Biochemist: The target is a helix-turn-helix domain-containing protein from Clostridia: MYDDKAKIRDELIMTLTAELPVMRARLGMSQEVMASAIGVSRQTYSAIETRTKKMSWTMFMALIAVLDMNEATSVMLDQIPDFIQTIRQLTEKK

The starting antibody Fv, numbered sequentially along each chain, is: VH: EVQLQQSGTVLARPGTSVKMSCKASGYTFTLYFMHWVKQRPGQGLEWIGSINTYDGKTNYKQKFKGKAKLTAVTSASTAYMEVNSLTNEDSAVYYCTRGLPSGGFDYWGQGTLVTVSA VL: DIQMTQTTSSLSASLGDRVTIGCRASQDVRKFLNWYQQKPDGAVRLLIYYASNLESGVPSRFSGSGSGTHFSLTISNLEQEDIGTYFCHQGKSGVRTFGSGTKLEIK

Computed backbone of the complex, before any changes:
């Protein structure tokens, strides 16, 4: 059974995972501080950045909320073509 | 299975317009941007523009603004491109292709050959 | 617009060879770089996305590397079916651009 939404989520997760260390550094945040901000253990967060654990969709959305609330990283997210618009489209339709 | 089926070959005269189609099947049409790419005989690939199939918003390479017009009909899962004021420089194969959030184009139509002859 | 340069326009190699095709961007595109194969009949296929990720169904003898402005596509153990033209493509900017292509022939 093909699931378009799962493919799109995986693409978004892959893209964010790859950009995450640079964006976190732009905020001046340690892994521990970022983990706390999104409600996970530091160990879980570190595993996401090293790709030993796949980011969940819930974690993706929490990270987007943190990054989009800060202007410096919000600009970085906007510089990824169609990224934010795709997130909106995926979450707006029932 | 994802498919992008494009309309057939067009023979056109200079100064006229052509409207070609790209019918999508096997996936949810409104979740993906549709992109259009031009290839002149013996030459490389040139991006024309994209359309957000959800809301109809478009983005064009500067040289194609006013030259190409992208539209989509969501109920028919079909994207369209119209190229106006045809000249010999518009003789090309035109591809539609499905865009991914990572920036890649994962499925391509078979192409529509447009030949403009004086 | 970001210019994508493939300085090698054609390349001739033997079956079983390893070939590397280069691509340079005029501006930093991070890893938003993709590779496509166009077969002689015109069919176009995604090979590599986000600089190094192999698209589903593409043989593992294809690999991509690079970041920023310098990228490469490597084909190991070249096979007859690999004949075609290879294009790099940047997906970083809203205006997408392709390299001019590298035609691969098997001698």
């Amino acid at each position: 059974m093909y699931d378009d939404k799962a493919k799109i989520r995986d693409e978004l997760i892959m893209t964010l995972t790859a950009e995450l260390p640079v964006m976190r550094a732009r905020l001046g945040m340690s892994q521990e501080v970022m983990a706390s901000a999104i409600g996970v253990s530091r160990q879980t967060y570190s595993a996401i950045e090293t790709r030993t654990k796949k980011m969940s969709w819930t974690m993706f959305m929490a990270l987007i909320a943190v990054l989009d609330m800060n202007e410096a990283t919000s600009v970085m997210l906007d510089q990824i073509p169609d990224f934010i618009q795709t997130i909106r489209q995926l979450t707006e339709k029932k | 299975e994802v498919q992008l089926q494009q309309s057939g070959t067009v023979l056109a005269r200079p100064g006229t317009s052509v409207k070609m189609s790209c019918k999508a099947s096997g996936y949810t049409f409104t979740l993906y941007f549709m992109h259009w790419v031009k290839q002149r005989p013996g030459q490389g690939l040139e991006w024309i523009g994209s359309i957000n199939t959800y809301d109809g918003k478009t983005n064009y390479k500067q040289k194609f603004k006013g030259k190409a017009k992208l539209t989509a009909v969501t109920s028919a899962s079909t994207a369209y491109m119209e190229v106006n004021s045809l000249t010999n420089e518009d003789s090309a194969v035109y591809y539609c292709t499905r865009g991914l959030p990572s920036g890649g184009f994962d499925y391509w139509g078979q192409g529509t050959l447009v030949t403009v002859s004086a | 617009d970001i210019q994508m340069t493939q300085t090698t326009s054609s390349l001739s190699a033997s079956l079983g060879d390893r070939v590397t095709i280069g691509c340079r961007a005029s501006q930093d595109v991070r890893k938003f770089l993709n590779w496509y194969q166009q077969k002689p009949d015109g069919a176009v296929r995604l090979l590599i996305y986000y600089a190094s990720n192999l698209e589903s169904g593409v043989p593992s003898r294809f690999s991509g590397s690079g970041s920023g402005t310098h990228f490469s596509l490597t084909i190991s153990n070249l096979e007859q079916e690999d004949i075609g033209t290879y294009f790099c493509h940047q997906g970083k900017s809203g205006v997408r651009t392709f390299g001019s292509g590298t035609k691969l022939e098997i001698k």

Structural biologist: All structures, and all verdicts on binding, are computed rather than measured.

Biochemist: Would you expect the light-chain swap L:Tyr49Trp to help engage the target?

Structural biologist: No, it should hinder engagement. Framework residue L:Tyr49 rests against the target's Met14 (target residues take no prefix). The larger indole may not fit, but there is no reliable model of this variant.

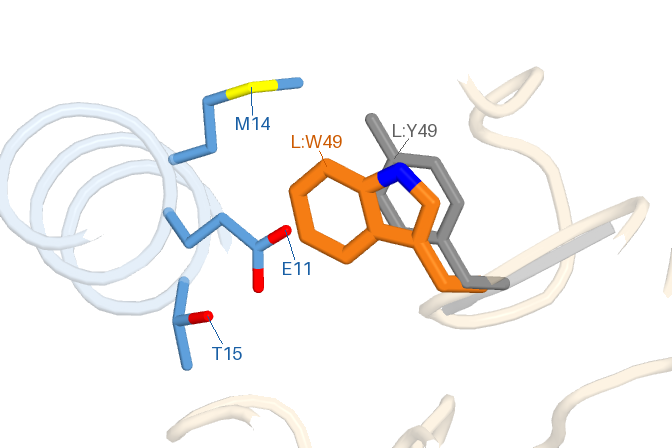
L:Tyr49Trp near Glu11, Met14 and Thr15, with the old side chain gray, the new orange and the target's residues blue. Only one of the repeated predictions is pictured each time, with dashes for its possible hydrogen bonds; the text counts only contacts that most of the models share.

Biochemist: In the heavy chain, what's H:Gly26Ala/H:Ser102Thr/H:Asp106Pro likely to do?

Structural biologist: Diminish predicted binding sharply. In the parent's CDR-H3, H:Ser102 hydrogen-bonds to Glu11 and H:Asp106 forms a salt bridge with Lys7. Proline cannot replace that charge, though the new arrangement is uncertain and the blame may be shared.

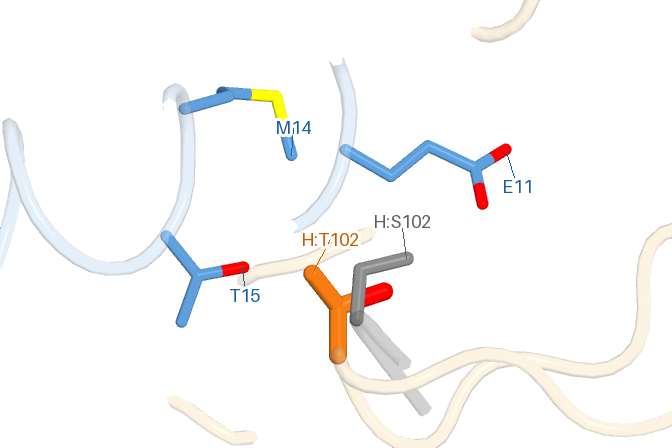
H:Ser102Thr near target Glu11, Met14 and Thr15.

Biochemist: Should H:Tyr32Lys/L:Arg30Lys/L:Arg96Tyr be avoided?

Structural biologist: Yes, predicted binding drops steeply. H:Tyr32 hydrogen-bonds to Asp4 and touches Ile8, while L:Arg30 and L:Arg96 pair with Glu19 and Asp82. All three anchors change together, and no trustworthy structure shows which matters most.

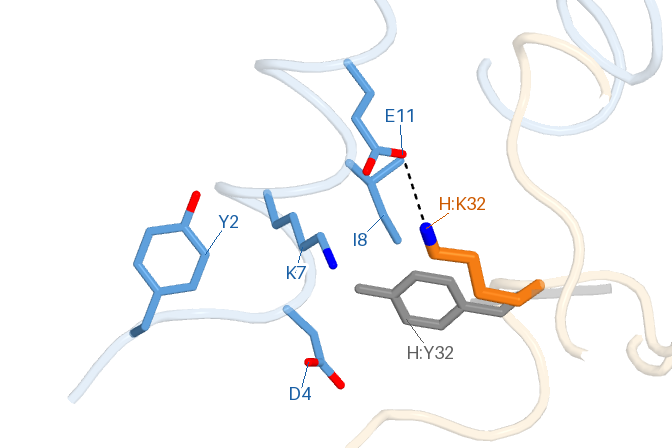
H:Tyr32Lys near target Asp4, Lys7 and Ile8.

Biochemist: Say what H:Tyr32Met/H:Tyr54Ile does to the interaction.

Structural biologist: It is predicted to loosen it. Methionine lacks the hydroxyl H:Tyr32 offers Asp4, and isoleucine replaces a CDR-H2 ring lying against Gln89. Either could hurt, but the resulting geometry is unclear.

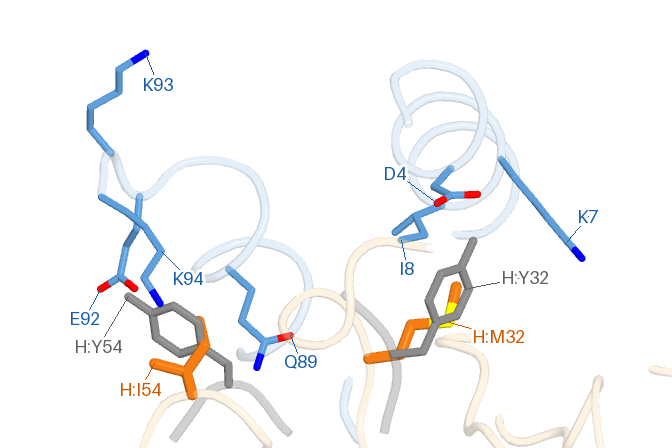
H:Tyr32Met/H:Tyr54Ile with target Asp4, Ile8 and Gln89.

Biochemist: Gain, loss or no change from H:Thr30Asp?

Structural biologist: No real change is predicted, so the parent stays. This CDR-H1 position goes from grazing Gln89 to a salt bridge with Lys94, which H:Tyr54 now touches too. Pairing with a probably mobile terminal lysine may earn little.

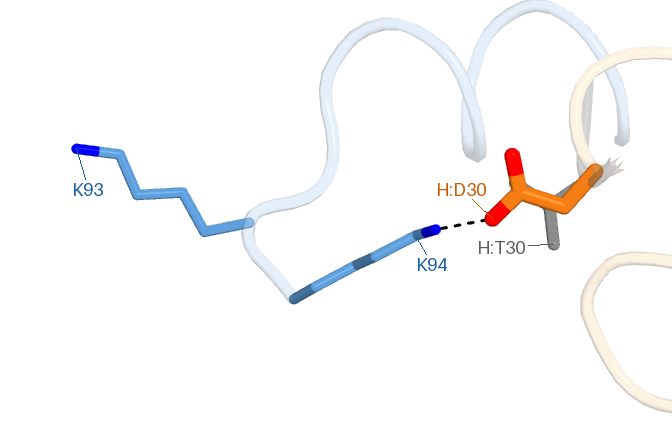
H:Thr30Asp near target Lys93 and Lys94.

Biochemist: Would you expect H:Gly26Thr/H:Leu31Phe/H:Leu100Val to help?

Structural biologist: No, I expect much weaker engagement. H:Leu31 sits against Asp4 and H:Leu100 against Glu11, while H:Gly26 skims Tyr2. Enlarging one leucine and shortening the other could spoil the fit, though no dependable model confirms it.

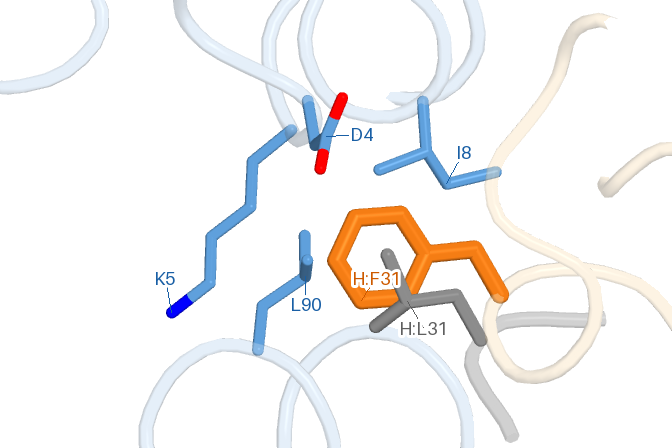
H:Leu31Phe near target Asp4, Lys5 and Ile8.

Biochemist: What's H:Tyr54His likely to do to binding?

Structural biologist: Likely nothing, and it isn't kept. Histidine lies against Gln89 as tyrosine does, suggesting that either flat ring serves.

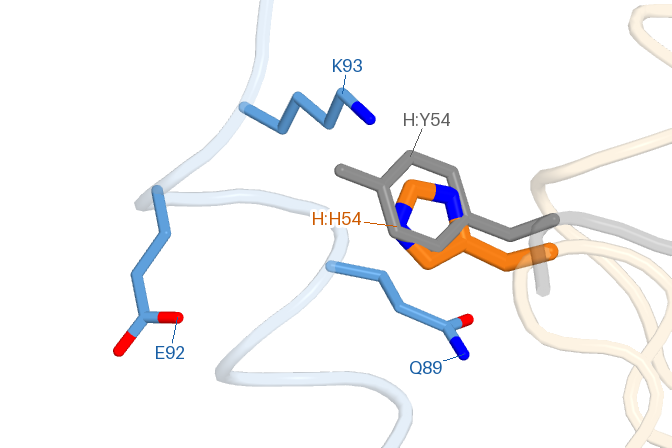
H:Tyr54His near target Gln89, Glu92 and Lys93.

Biochemist: Should H:Thr28Pro be avoided?

Structural biologist: Not necessarily; it's predicted to be neutral, and the parent stands. Proline still touches Asp4 but loses threonine's hydrogen bonds to it, and H:Tyr32 lets go of Asp4 too. H:Leu31 newly reaches Leu90, which may compensate.

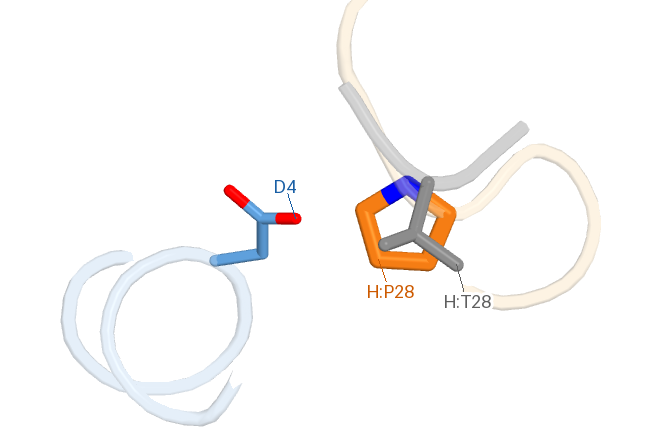
H:Thr28Pro beside target Asp4.

Biochemist: Say what H:Ser102Thr does alone.

Structural biologist: It loosens the modelled interaction. Threonine retains a hydroxyl like the one serine offers Glu11, so its extra methyl may crowd the site or misdirect that group. Without a reliable structure, that remains inference.

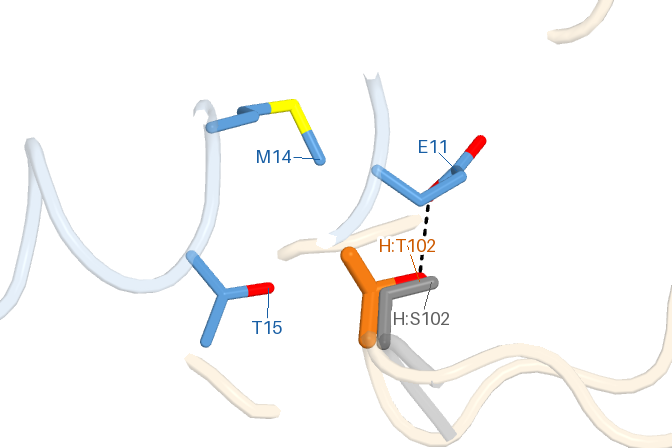
H:Ser102Thr with target Glu11, Met14 and Thr15.

Biochemist: Gain, loss or no change from H:Asp55Leu/L:Lys92Tyr?

Structural biologist: A predicted gain, and this becomes the parent. In CDR-L3, L:Lys92 only brushes Gln79 and Pro81, whereas tyrosine settles its broad ring against Gln79. H:Leu55 makes no lasting contact, so the ring is the more visible explanation, but this step doesn't separate the swaps.

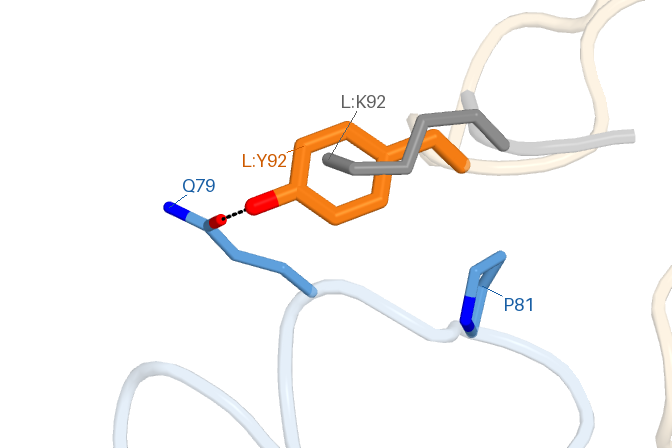
L:Lys92Tyr near target Gln79 and Pro81.

Biochemist: Would you expect H:Thr30Asp/L:Ser93Trp/L:Gly94Tyr to help?

Structural biologist: Yes, it should help greatly, and all three join the parent. H:Asp30 keeps a backbone hydrogen bond to Gln89 and adds packing and a salt bridge with Lys93. The new aromatics only skim the target around Pro81, but L:Tyr92 gains a backbone hydrogen bond to Gln79. Since H:Thr30Asp alone looks neutral in the starting design, a better-seated CDR-L3 may contribute.

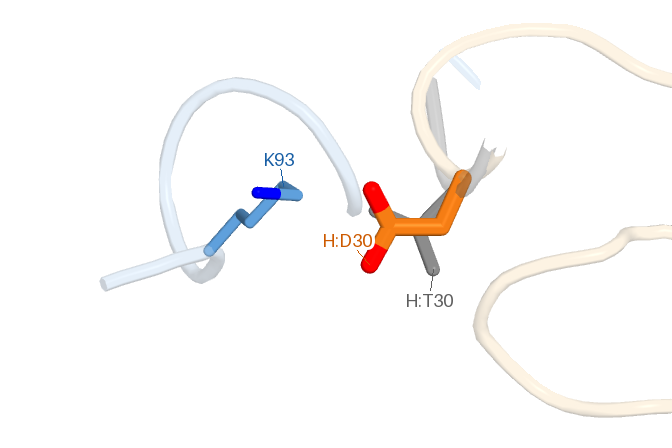
H:Thr30Asp beside target Lys93.

Biochemist: What's H:Thr28Tyr/H:Phe33Thr/H:Pro101Gln likely to do?

Structural biologist: Greatly diminish predicted binding. H:Tyr28 loses threonine's side-chain hydrogen bond to Asp4, and H:Thr33 gives up the ring's packing against Asp82 and Gln85. H:Gln101 gains hydrogen bonds to Glu11 and Thr86 but leaves Ile8, while H:Ser102 loses its bond to Glu11. The new polar contacts apparently cannot repay those losses.

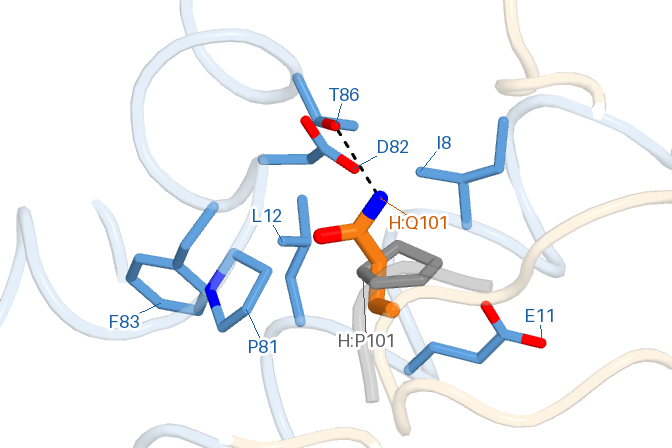
H:Pro101Gln among target Ile8, Glu11, Leu12 and Thr86.

Biochemist: Should H:Ser102Tyr be avoided?

Structural biologist: Yes, computed binding drops. The ring lies against Glu11 and Met14, but the hydrogen bond to Glu11 disappears and H:Pro101 slips off Ile8. Together with the threonine result, that suggests this spot suits a small, unbranched hydrogen-bond donor.

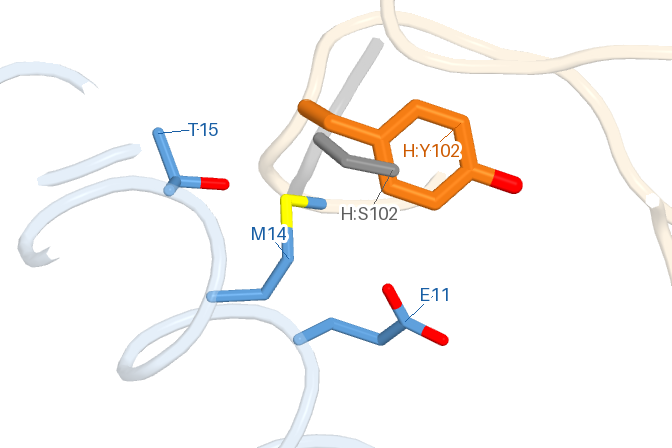
H:Ser102Tyr near target Glu11, Met14 and Thr15.

Biochemist: Say what H:Leu31Ile/L:Tyr94Gln does to the interaction.

Structural biologist: Nothing notable; it is predicted to hold, and the parent stays. H:Ile31 trades contacts with Gln89 and Lys93 for Ile8, while H:Asp30 picks up Lys94, perhaps an even exchange. L:Gln94, like the tyrosine, scarcely reaches Pro81.

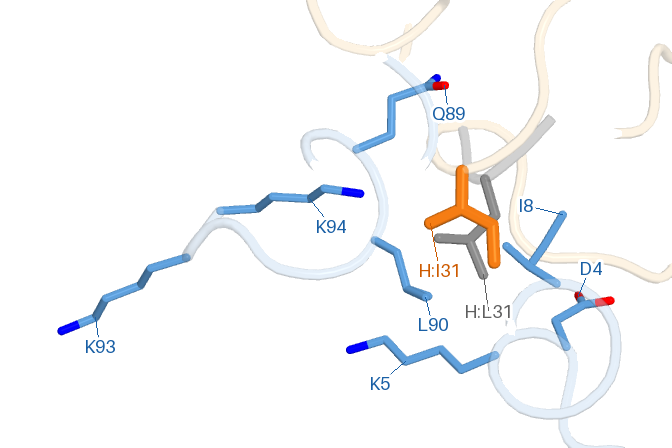
H:Leu31Ile near target Asp4, Ile8, Gln89 and Lys93.

Biochemist: Gain, loss or no change from L:Arg30Pro/L:Tyr94His?

Structural biologist: A predicted loss. Proline removes CDR-L1's salt bridge to Glu19. L:His94 meets Pro81 and hydrogen-bonds to the backbone of Asp78, so the lost charge pair is the likelier cause, though it isn't isolated.

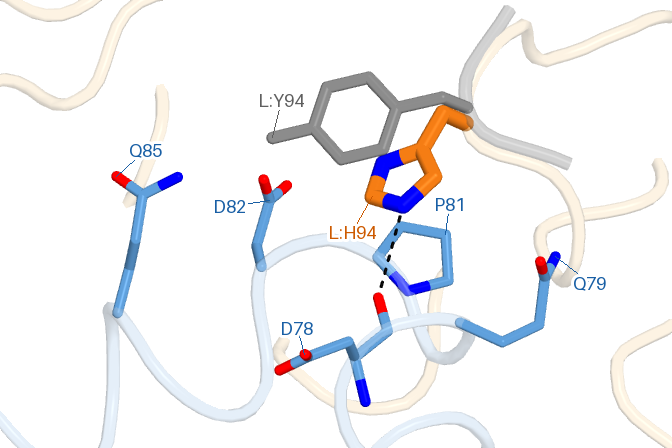
L:Tyr94His near target Asp78, Pro81 and Asp82.

Biochemist: Would you expect L:Tyr50Leu to help?

Structural biologist: Yes, it should help, and it enters the parent. In CDR-L2, leucine keeps the contact with Met14 but gives up Ala18 and a hydrogen bond to Glu19. H:Ser102 gains a backbone hydrogen bond to Glu11, while some heavy-chain contacts with Gln85, Thr86 and Gln89 fade. A compact aliphatic group may suit the methionine and let CDR-H3 settle, but the contacts don't fully explain the gain.

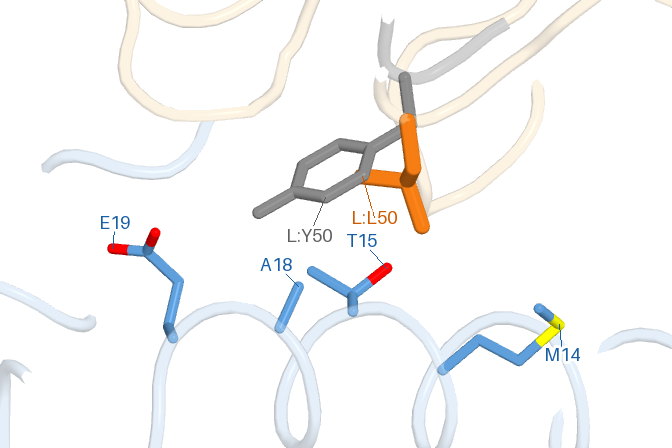
L:Tyr50Leu near target Met14, Ala18 and Glu19.

Biochemist: What's H:Leu55Ile likely to do to binding?

Structural biologist: Likely nothing, so leucine stays. Both isomers sit at the rim, hardly reaching Gln85 and Gln89, where branching probably matters little.

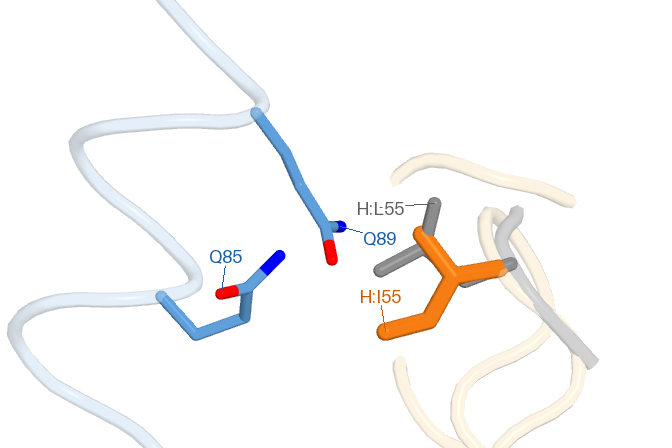
H:Leu55Ile near target Gln85 and Gln89.

Biochemist: Should H:Leu31Ile/H:Lys57Ala/L:Tyr92Lys be avoided?

Structural biologist: Yes, predicted binding falls sharply. L:Lys92 loses tyrosine's packing and backbone hydrogen bond with Gln79. H:Ile31 adds Ile8, and neither H:Lys57 nor its replacement holds onto the target. That points toward the lost tyrosine without proving it.

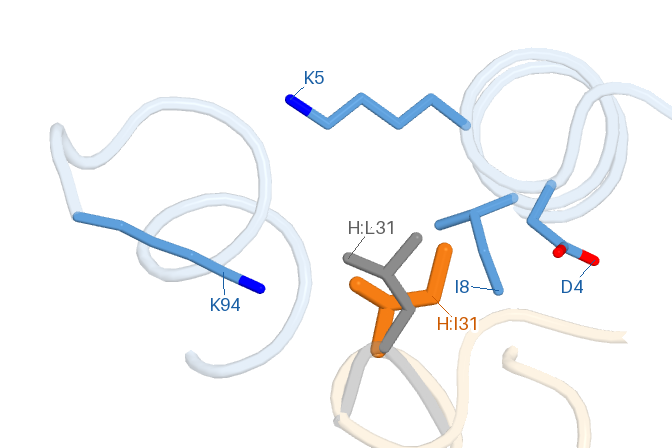
H:Leu31Ile near target Asp4, Lys5 and Ile8.

Biochemist: Which design comes out best overall?

Structural biologist: The one carrying H:Thr30Asp/H:Asp55Leu/L:Tyr50Leu/L:Lys92Tyr/L:Ser93Trp/L:Gly94Tyr, predicted to bind far better than the start: VH: EVQLQQSGTVLARPGTSVKMSCKASGYTFDLYFMHWVKQRPGQGLEWIGSINTYLGKTNYKQKFKGKAKLTAVTSASTAYMEVNSLTNEDSAVYYCTRGLPSGGFDYWGQGTLVTVSA VL: DIQMTQTTSSLSASLGDRVTIGCRASQDVRKFLNWYQQKPDGAVRLLIYLASNLESGVPSRFSGSGSGTHFSLTISNLEQEDIGTYFCHQGYWYVRTFGSGTKLEIK

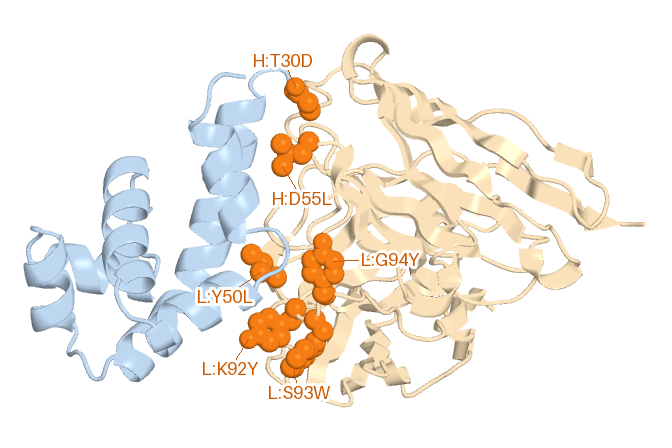
The whole final complex, with the target pale blue, the binder pale orange and side chains that differ from the start as orange spheres.

Biochemist: So what does this target want from a binder?

Structural biologist: The predictions favor compact side chains along the helix bearing Ile8, Glu11 and Met14: H:Leu100, H:Pro101 and L:Leu50 for packing, and H:Ser102 for hydrogen bonds to Glu11. They favor aromatics around Gln79, Pro81 and Asp82, namely L:Tyr92 and H:Phe33, with L:Tyr94 apparently replaceable. The best model also keeps H:Tyr32 on Asp4 and complementary charges: L:Arg30 with Glu19, L:Arg96 with Asp82, and H:Asp106 with Lys7.

H:Tyr54 and H:Leu55 tolerate similar side chains. The predictions argue against enlarging H:Ser102 or L:Tyr49 and, from combined swaps only, against stripping the rings from H:Tyr32, H:Phe33 and L:Tyr92 or breaking those salt bridges.